The target was a nucleotidyltransferase domain-containing protein from Acidaminococcaceae. The site combined a helical surface rich in aromatic side chains, a loop and the edge of a β-sheet, and the binder was a nanobody. Nothing described here was measured: the structures and the effects of all mutations were computed.

Target sequence: MCKMIHFKDGKYVADIKYKYIQNIVKQAEQCKHINRIMLFGSSLEERCTDKSDIDIAVFGDKTREKYLVSKEFKDFHHRVFRYDMDQEYDILYFVDGKKYEGMIMQNIYNGLEIYRRAGA

Starting nanobody: EVQLVESGGGLVQPGGSLTLSCAASGFTLSDFAMAWYRQAPGKKRELVAGILSDGSTSYMDSVKGRFTISRDNAKNSVYLQMNSLRAEDTAVYYCATTSPYLGGFRIRLKFDLWGQGTLVTVSS

A model of the two together, with the target as the first chain:
Amino acid sequence: MCKMIHFKDGKYVADIKYKYIQNIVKQAEQCKHINRIMLFGSSLEERCTDKSDIDIAVFGDKTREKYLVSKEFKDFHHRVFRYDMDQEYDILYFVDGKKYEGMIMQNIYNGLEIYRRAGA
Amino acid sequence: EVQLVESGGGLVQPGGSLTLSCAASGFTLSDFAMAWYRQAPGKKRELVAGILSDGSTSYMDSVKGRFTISRDNAKNSVYLQMNSLRAEDTAVYYCATTSPYLGGFRIRLKFDLWGQGTLVTVSS
């Protein structure tokens, strides 16, 4: 169980994950091909614990095939993890502008947009 | 058949040195993040040192300047050089890696594969 803390625009996140979420945003700002990031899962809920993963969906302009080999995305993931390698993350990638369906996508779309690149 | 095997633990006097080794088999170690963790009796496991695939390193505060993590790609191994050992460094030390998986659109940043551990005892 955790407290909920204001993140932005009247939206709240688990207080124990706030610093990691701030770091994710900071590292996304350094990456040209990341357009927006949605936070979902327990980081938005009082049930969140120190052992909880941070679940994010990254929307970018590269195809998924190019994403896997991209040094820029690899560097993003390294900088996110390097901040505190004890914190675990589950990062999903989607091509911005494509339509996706399914239960996981409903959770993502109902989540919190923590980052949007200017002009994206 | 993917494995991590630690070695090099033992009994050492305060102020002494040890080198821990972690040999990887079944995958190329340099493609993944590697870490040393330790756990003393009755305490939670704690991250000691990490090395990312790009070679960048990190250390817990109490070991900075005393411990060095390094990687030898030719031997597919990672090392922890421990100097100026103290009684509080007594613990079982574990080598860990992020999963050697070729995920599609999903990246999991967590240490999933662990060795069996090697005991380090620092005693006068």
């Amino acid at each position: 169980m955790c407290k909920m803390i204001h993140f932005k625009d009247g939206k709240y996140v688990a207080d124990i994950k706030y610093k990691y979420i701030q770091n994710i945003v900071k590292q996304a700002e350094q990456c040209k091909h990341i357009n927006r990031i949605m936070l979902f899962g327990s980081s938005l809920e009082e049930r969140c614990t120190d052992k909880s993963d941070i679940d994010i969906a990254v929307f970018g302009d590269k195809t998924r095939e190019k994403y896997l080999v991209s040094k820029e995305f690899k560097d993003f993931h390294h900088r996110v993890f390097r901040y505190d390698m004890d914190q675990e993350y589950d990062i999903l990638y989607f091509v911005d502008g494509k339509k996706y369906e399914g239960m996981i996508m409903q959770n993502i779309y109902n989540g919190l947009e923590i980052y949007r690149r200017a002009g994206a | 058949e993917v494995q991590l095997v630690e070695s090099g633990g033992g009994l050492v006097q305060p102020g002494g040195s040890l080198t821990l080794s972690c040999a990887a088999s079944g995958f190329t170690l340099s493609d993944f993040a590697m870490a040393w963790y330790r756990q003393a009796p009755g305490k939670k496991r704690e991250l000691v040192a990490g090395i990312l695939s790009d070679g960048s390193t990190s250390y817990m505060d109490s070991v900075k300047g005393r411990f060095t993590i390094s990687r030898d790609n030719a031997k597919n191994s990672v090392y922890l050089q421990m100097n100026s050992l103290r009684a509080e460094d007594t613990a079982v030390y574990y080598c860990a890696t992020t999963s050697p998986y070729l995920g599609g659109f999903r990246i999991r940043l967590k240490f999933d594969l662990w060795g069996q551990g090697t005991l380090v005892t620092v005693s006068s």

Residues are numbered sequentially along each chain, not by an antibody scheme. In the starting model, CDR3 lay along the sheet edge, where binder F105, I107 and L109 formed backbone hydrogen bonds with target Y93, I91 and Y89, respectively. Binder A33, T98, L109 and F111 surrounded target F81, while CDR2 met target H78, R82 and M85. Each candidate was made from, and compared with, the best design so far, called the parent.

The first candidate, G103F+G104P in CDR3, increased predicted affinity. Both glycines had only grazed target L68. The new F103 did the same, and P104 brushed target R64, Y67 and L68. Such light contacts did not explain the gain, although replacing flexible glycines may have helped the loop hold its bound shape. Both mutations were carried forward.

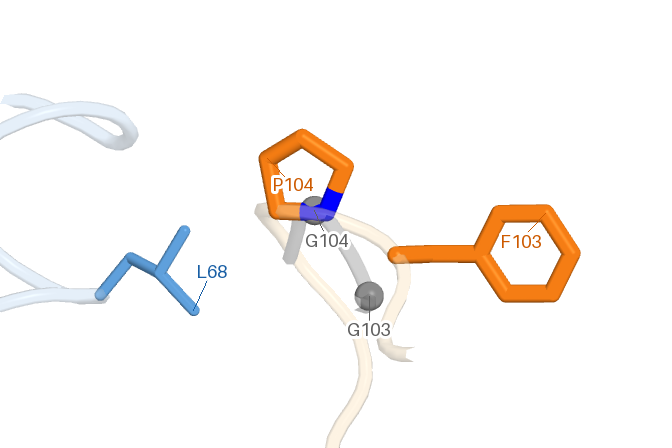
G103F+G104P is shown near target L68, with old side chains in gray, new ones in orange and target residues in blue. In every panel, a dashed line is a polar contact in that particular model; a bond that most other predictions lack is treated as absent in the text.

With G50E+F103Y+F105V, computed binding went down sharply. In the parent, binder G50 in CDR2 lay just within reach of target M85, F103 skimmed target L68, and F105 rested against target R64. The candidate could not be placed reliably on the target. A charged glutamate may have fitted poorly where there had been no side chain, but any of the mutations could have contributed.

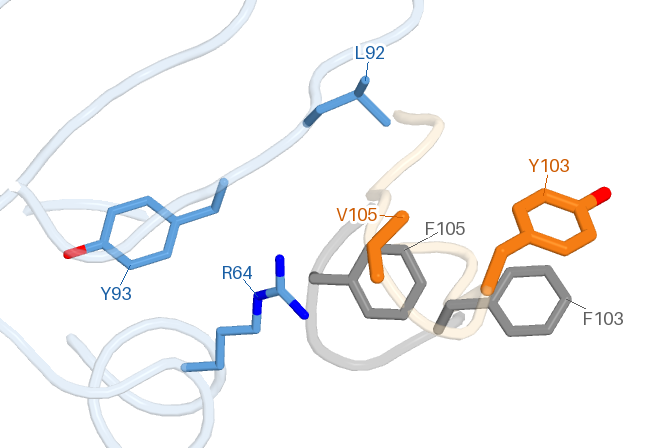
F103Y and F105V are drawn with target R64, L92 and Y93.

A33L, in CDR1, ranked far worse than the parent. The alanine's methyl group had sat against the ring of target F81, and with leucine the model settled on no dependable binding arrangement. Since this was the only mutation, a reasonable inference was that the space beside that ring could not take a much larger side chain.

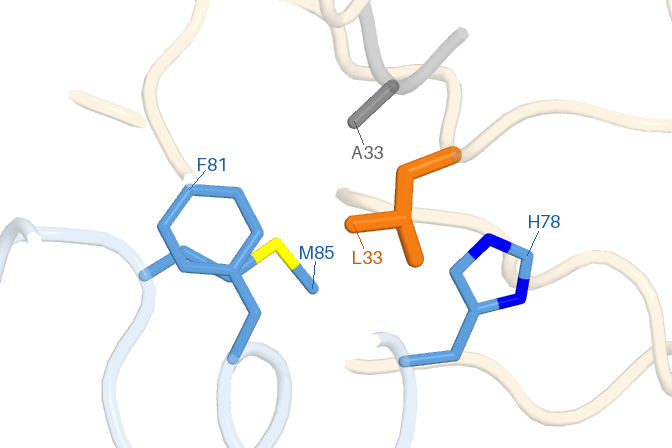
A33L appears among target H78, F81 and M85.

S56W, in CDR2, was predicted to strengthen binding. Serine had scarcely reached target R82, whereas tryptophan lay against both R82 and M85. A broad aromatic ring suits the flat charged group of arginine and the nonpolar chain of methionine, so the added coverage probably accounted for the gain. Nearby, binder D54 gained contact with target H78 and binder L52 lost target R82. This candidate became the parent.

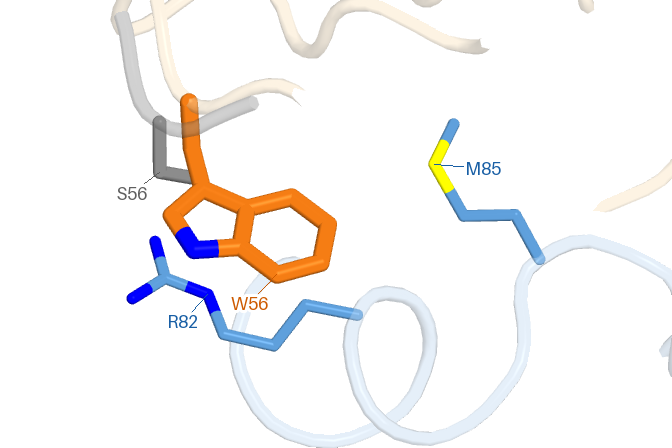
S56W is shown beside target R82 and M85.

Predicted affinity decreased with L109D in CDR3. The leucine had nestled among target H77, V80, F81, Y89 and I91. Aspartate kept the backbone bond to Y89 and the contact with F81, and it hydrogen-bonded to H77, but the remaining packing disappeared. Although binder F111 added a backbone hydrogen bond to target E88, the new bonds apparently could not repay the cost of putting a charge in a largely nonpolar pocket.

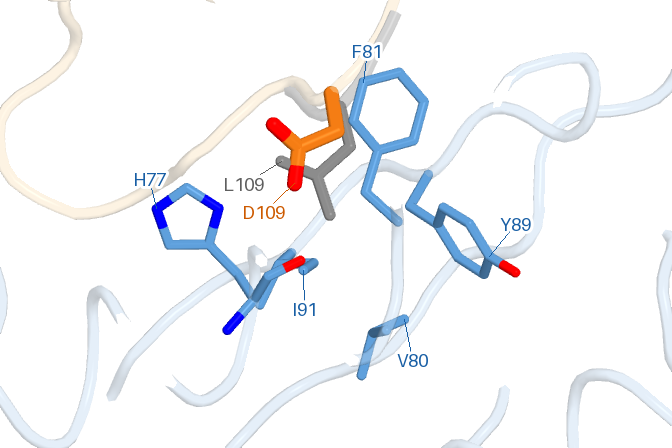
L109D is drawn with target H77, V80, F81, Y89 and I91.

W56Y+F105Q left predicted binding about the same, and the parent was retained. Tyrosine kept contact with target R82 but not M85, while binder L52 regained R82. Glutamine, like phenylalanine, leaned on target R64 and preserved the backbone bond to target Y93. Position 105 thus seemed not to need a ring, although opposing effects of the two mutations could have cancelled.

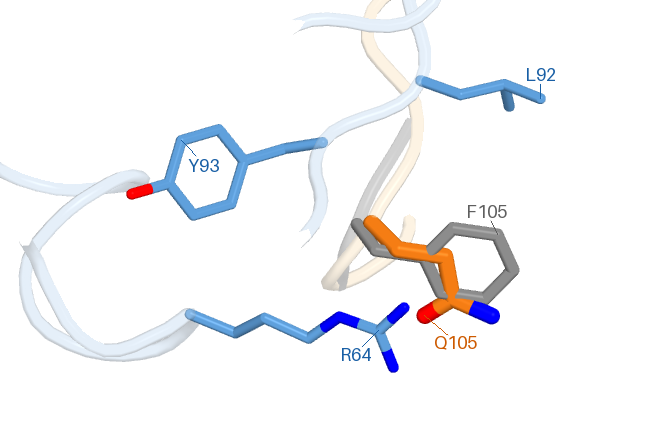
F105Q appears alongside target R64, L92 and Y93.

For A33L+L109T, predicted binding was much weaker. Binder L33 met target M85 instead of F81, binder T98 lost F81 too, and binder F111 lost both. T109 hydrogen-bonded to the backbone of target Y89, but of the leucine's packing partners it kept only F81. The pattern suggested crowding on one side of that ring and an underfilled pocket on the other.

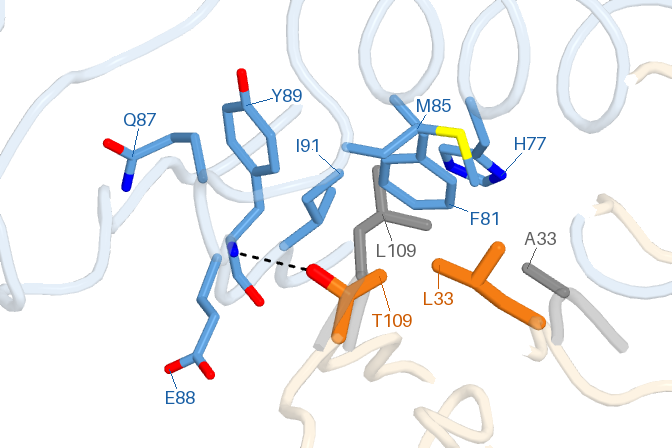
A33L+L109T is shown with target residues including H77, F81, M85 and Y89.

Computed binding went up with S99G+F105N+I107V, all in CDR3. Position 99 had no lasting target contact before or after. N105 preserved the contacts with target R64 and Y93, and V107 those with target Y67, H77 and I91. Elsewhere, binder L52 picked up target R82 and the backbone of binder F111 bonded to target E88, while binder L109 lost target V80. The loop may have settled more comfortably, but no single mutation could be credited. All three passed into the new parent.

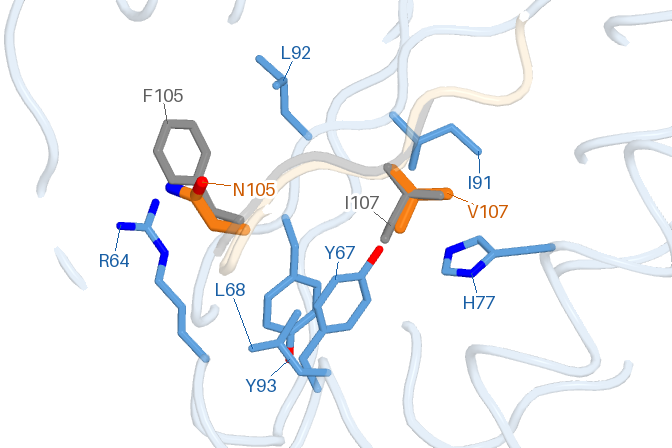
F105N and I107V are drawn with target residues including R64, Y67, H77, I91 and Y93.

L52N+L109S was predicted to weaken binding greatly. Binder L52 had spanned target H78, F81, R82 and M85, and binder L109 had filled the space among target H77, F81, Y89 and I91. No trustworthy complex emerged, so the new contacts were unknown. Exchanging both leucines for polar residues probably removed much of the hydrophobic centre of the interface.

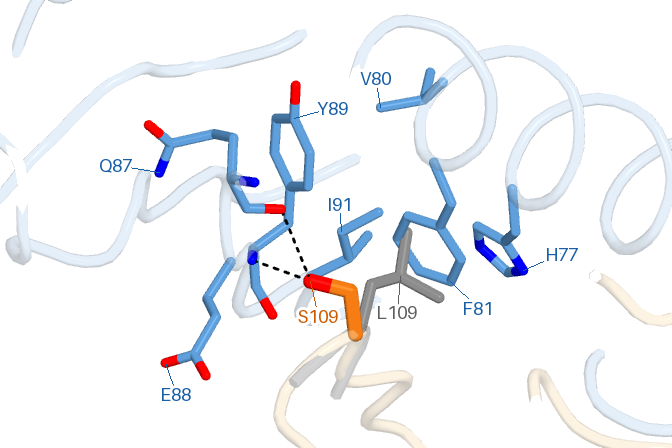
L109S appears with target residues including H77, F81, Y89 and I91.

The single mutation A33V ranked worse. Valine still touched target F81, as alanine had, but binder L52 lost that ring, framework residue L47 lost target D86, and binder F111 lost its bond to target E88. Together with the larger decline for leucine, this suggested that extra bulk at position 33 displaced neighbouring contacts.

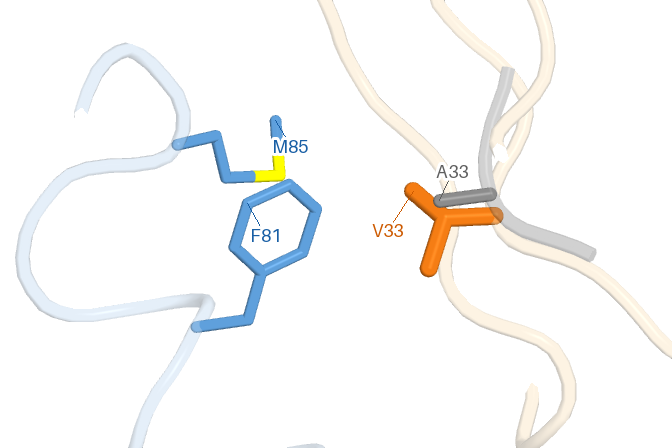
A33V is shown next to target F81 and M85.

D54T, in CDR2, decreased predicted affinity. Threonine kept the aspartate's contact with target H78 and added a hydrogen bond to it, and binder Y101 reached target L68. However, binder S53, Y37 and F111 lost their hydrogen bonds to target H78, D86 and E88, respectively. The local gain appeared to be outweighed by losses across the interface.

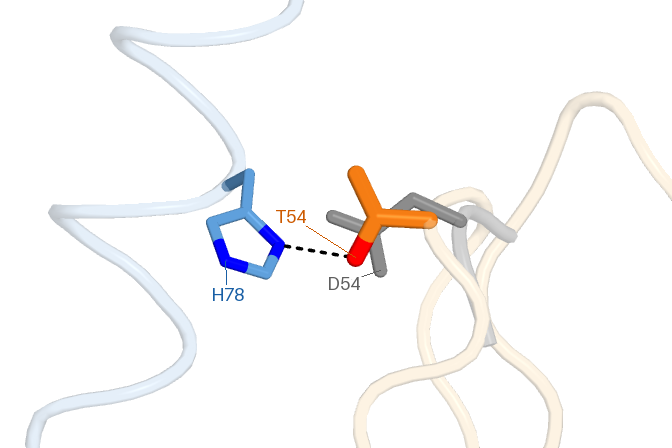
D54T is drawn beside target H78.

F103V+R106Y+K110V sent computed binding down steeply. Tyrosine lay against target L92 and F94 but gave up the arginine's salt bridge to target D90. K110 had rested on target E88, whereas V110 met D90, and V103 gained a backbone hydrogen bond to target R64. Binder L52 and F111 also lost their links to target F81 and E88, respectively. Removing positive charges opposite an acidic strand was a plausible cause, though neither removal was tested alone.

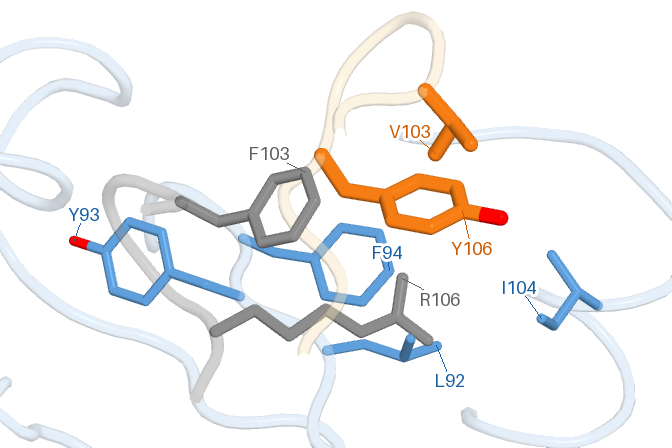
R106Y and F103V are shown near target L92, Y93 and F94, with the old binder laid onto the new pose.

The candidate carrying S53Y+N105T+V107L ranked far worse. Y53 reached target K74, D75 and H78, but the serine's hydrogen bond to H78 vanished, as did binder D54's contact there and binder F111's bond to target E88. T105 reproduced the asparagine's contacts, while L107 kept target H77 and I91 but lost Y67. With both CDR2 and CDR3 disturbed, the decline could not be assigned to one mutation.

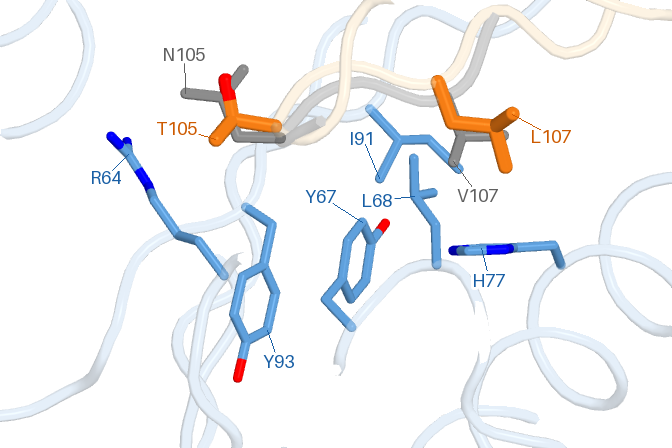
N105T and V107L appear with target residues including R64, Y67, H77, I91 and Y93.

Predicted binding was weaker with V107L+R108S. Position 108 had only marginal contact with target Y89 and D90, whether arginine or serine. Leucine at 107 again lost target Y67, and binder L109 lost target H77. Valine and isoleucine branch close to the backbone and favor extended strands, so leucine may have had the wrong shape despite similar hydrophobicity. An effect of R108S could not be excluded.

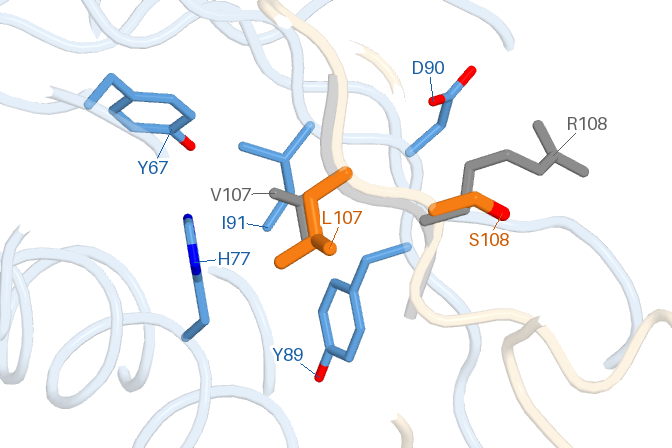
V107L+R108S is drawn with target Y67, H77, Y89, D90 and I91.

F103L+L109T produced a large decrease in predicted affinity. Position 103 stayed at the fringe of target L68. T109 hydrogen-bonded to the backbone of target Y89 and still met F81, but no longer filled the space among H77, Y89 and I91. Binder V107 shifted from target Y67 to F73, and binder R108 gained target D90. As with earlier polar replacements at 109, lost hydrophobic packing seemed the likeliest explanation.

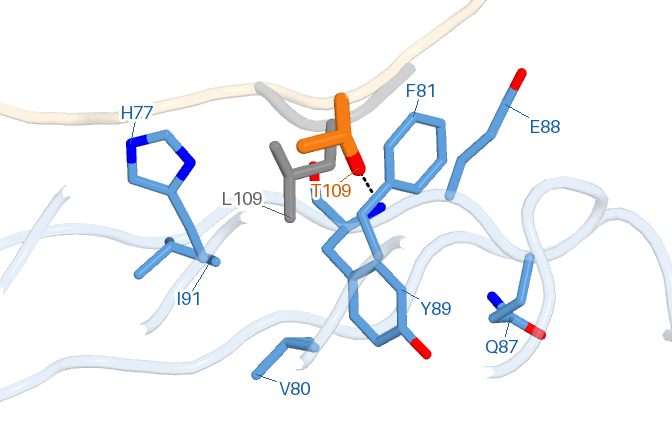
L109T is shown with target residues including H77, F81, Y89 and I91.

With W56E+V107L, predicted binding was far weaker. Glutamate formed a salt bridge with target R82 but lost the tryptophan's contact with target M85. Binder L107 once more lacked target Y67, and binder L109 lacked target H77. Whatever the salt bridge contributed, it apparently did not offset the packing lost in the two loops.

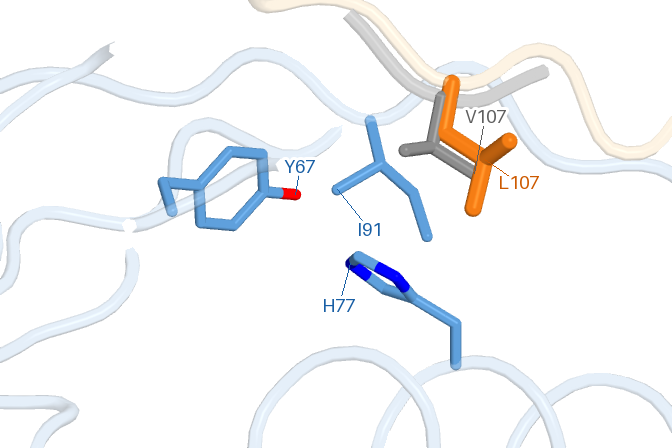
V107L appears beside target Y67, H77 and I91.

T98I+P104I+N105I ranked much worse than the parent. Binder T98 had adjoined target F81, P104 had lightly touched target R64, Y67 and L68, and N105 had engaged target R64 and Y93. The candidate's placement was too uncertain for contacts to explain the result. Crowding near F81 and loss of the proline's rigidity were both possible.

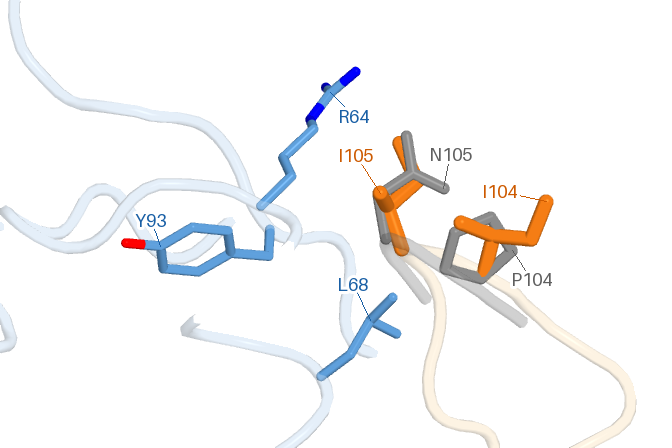
P104I and N105I are drawn with target R64, L68 and Y93.

For T98I+F103D+L109Y, computed binding went down by a wide margin. I98 still met target F81, and D103 remained at the edge of target L68. Y109 kept target H77, F81 and Y89 but lost I91, and binder A33 parted from F81. New contacts from binder N105 to target R64 and from binder R106 to target D90 did not rescue the candidate. The larger side chains may have overfilled the space around F81.

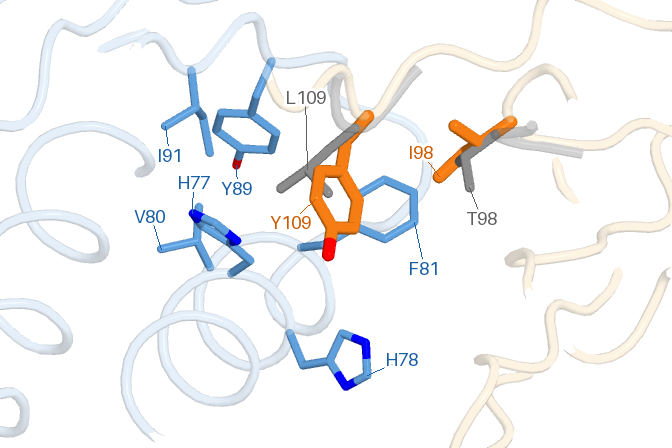
T98I and L109Y are shown with target residues including H77, F81, Y89 and I91.

The best design overall carried S56W+S99G+G103F+G104P+F105N+I107V. It ranked far better than the starting nanobody, and its interface was predicted with confidence.

Final nanobody: EVQLVESGGGLVQPGGSLTLSCAASGFTLSDFAMAWYRQAPGKKRELVAGILSDGWTSYMDSVKGRFTISRDNAKNSVYLQMNSLRAEDTAVYYCATTGPYLFPNRVRLKFDLWGQGTLVTVSS

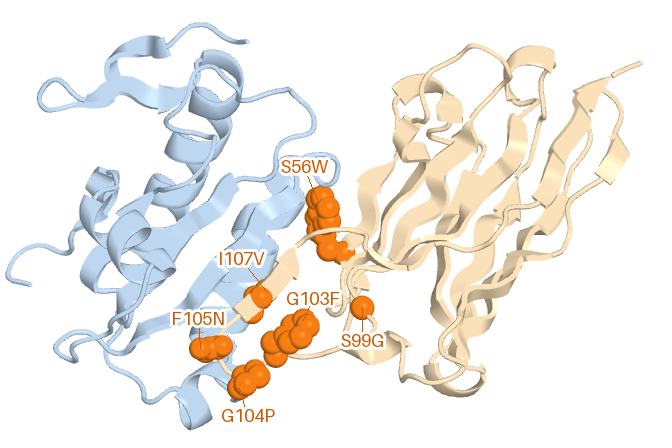
The whole final complex is shown with the target in pale blue, the binder in pale orange and side chains that differ from the start as orange spheres.

Taken together, the predictions favored a binder that paired its CDR3 backbone at 105, 107 and 109 with target Y93, I91 and Y89, and fitted closely around target F81. That fit used a small alanine at binder position 33, leucines at 52 and 109, threonine at 98 and phenylalanine at 111. The clearest things to avoid were added bulk at 33 and a negative charge at 109. Serine, threonine and tyrosine at 109 also fared poorly, though always alongside other mutations.

Around this centre, the predictions favored an aromatic residue at binder position 56, with tryptophan covering target R82 and M85, and aspartate over threonine at 54, beside target H78. Evidence from combined mutations was less direct. It supported valine or isoleucine over leucine at 107, serine at 53, the F103 and P104 pair, and positive side chains at 106 and 110 facing target D90 and E88. Binder position 105 accepted asparagine or glutamine with its backbone bond intact. Across the site, candidates that gained a hydrogen bond or salt bridge while giving up close nonpolar packing generally ranked worse.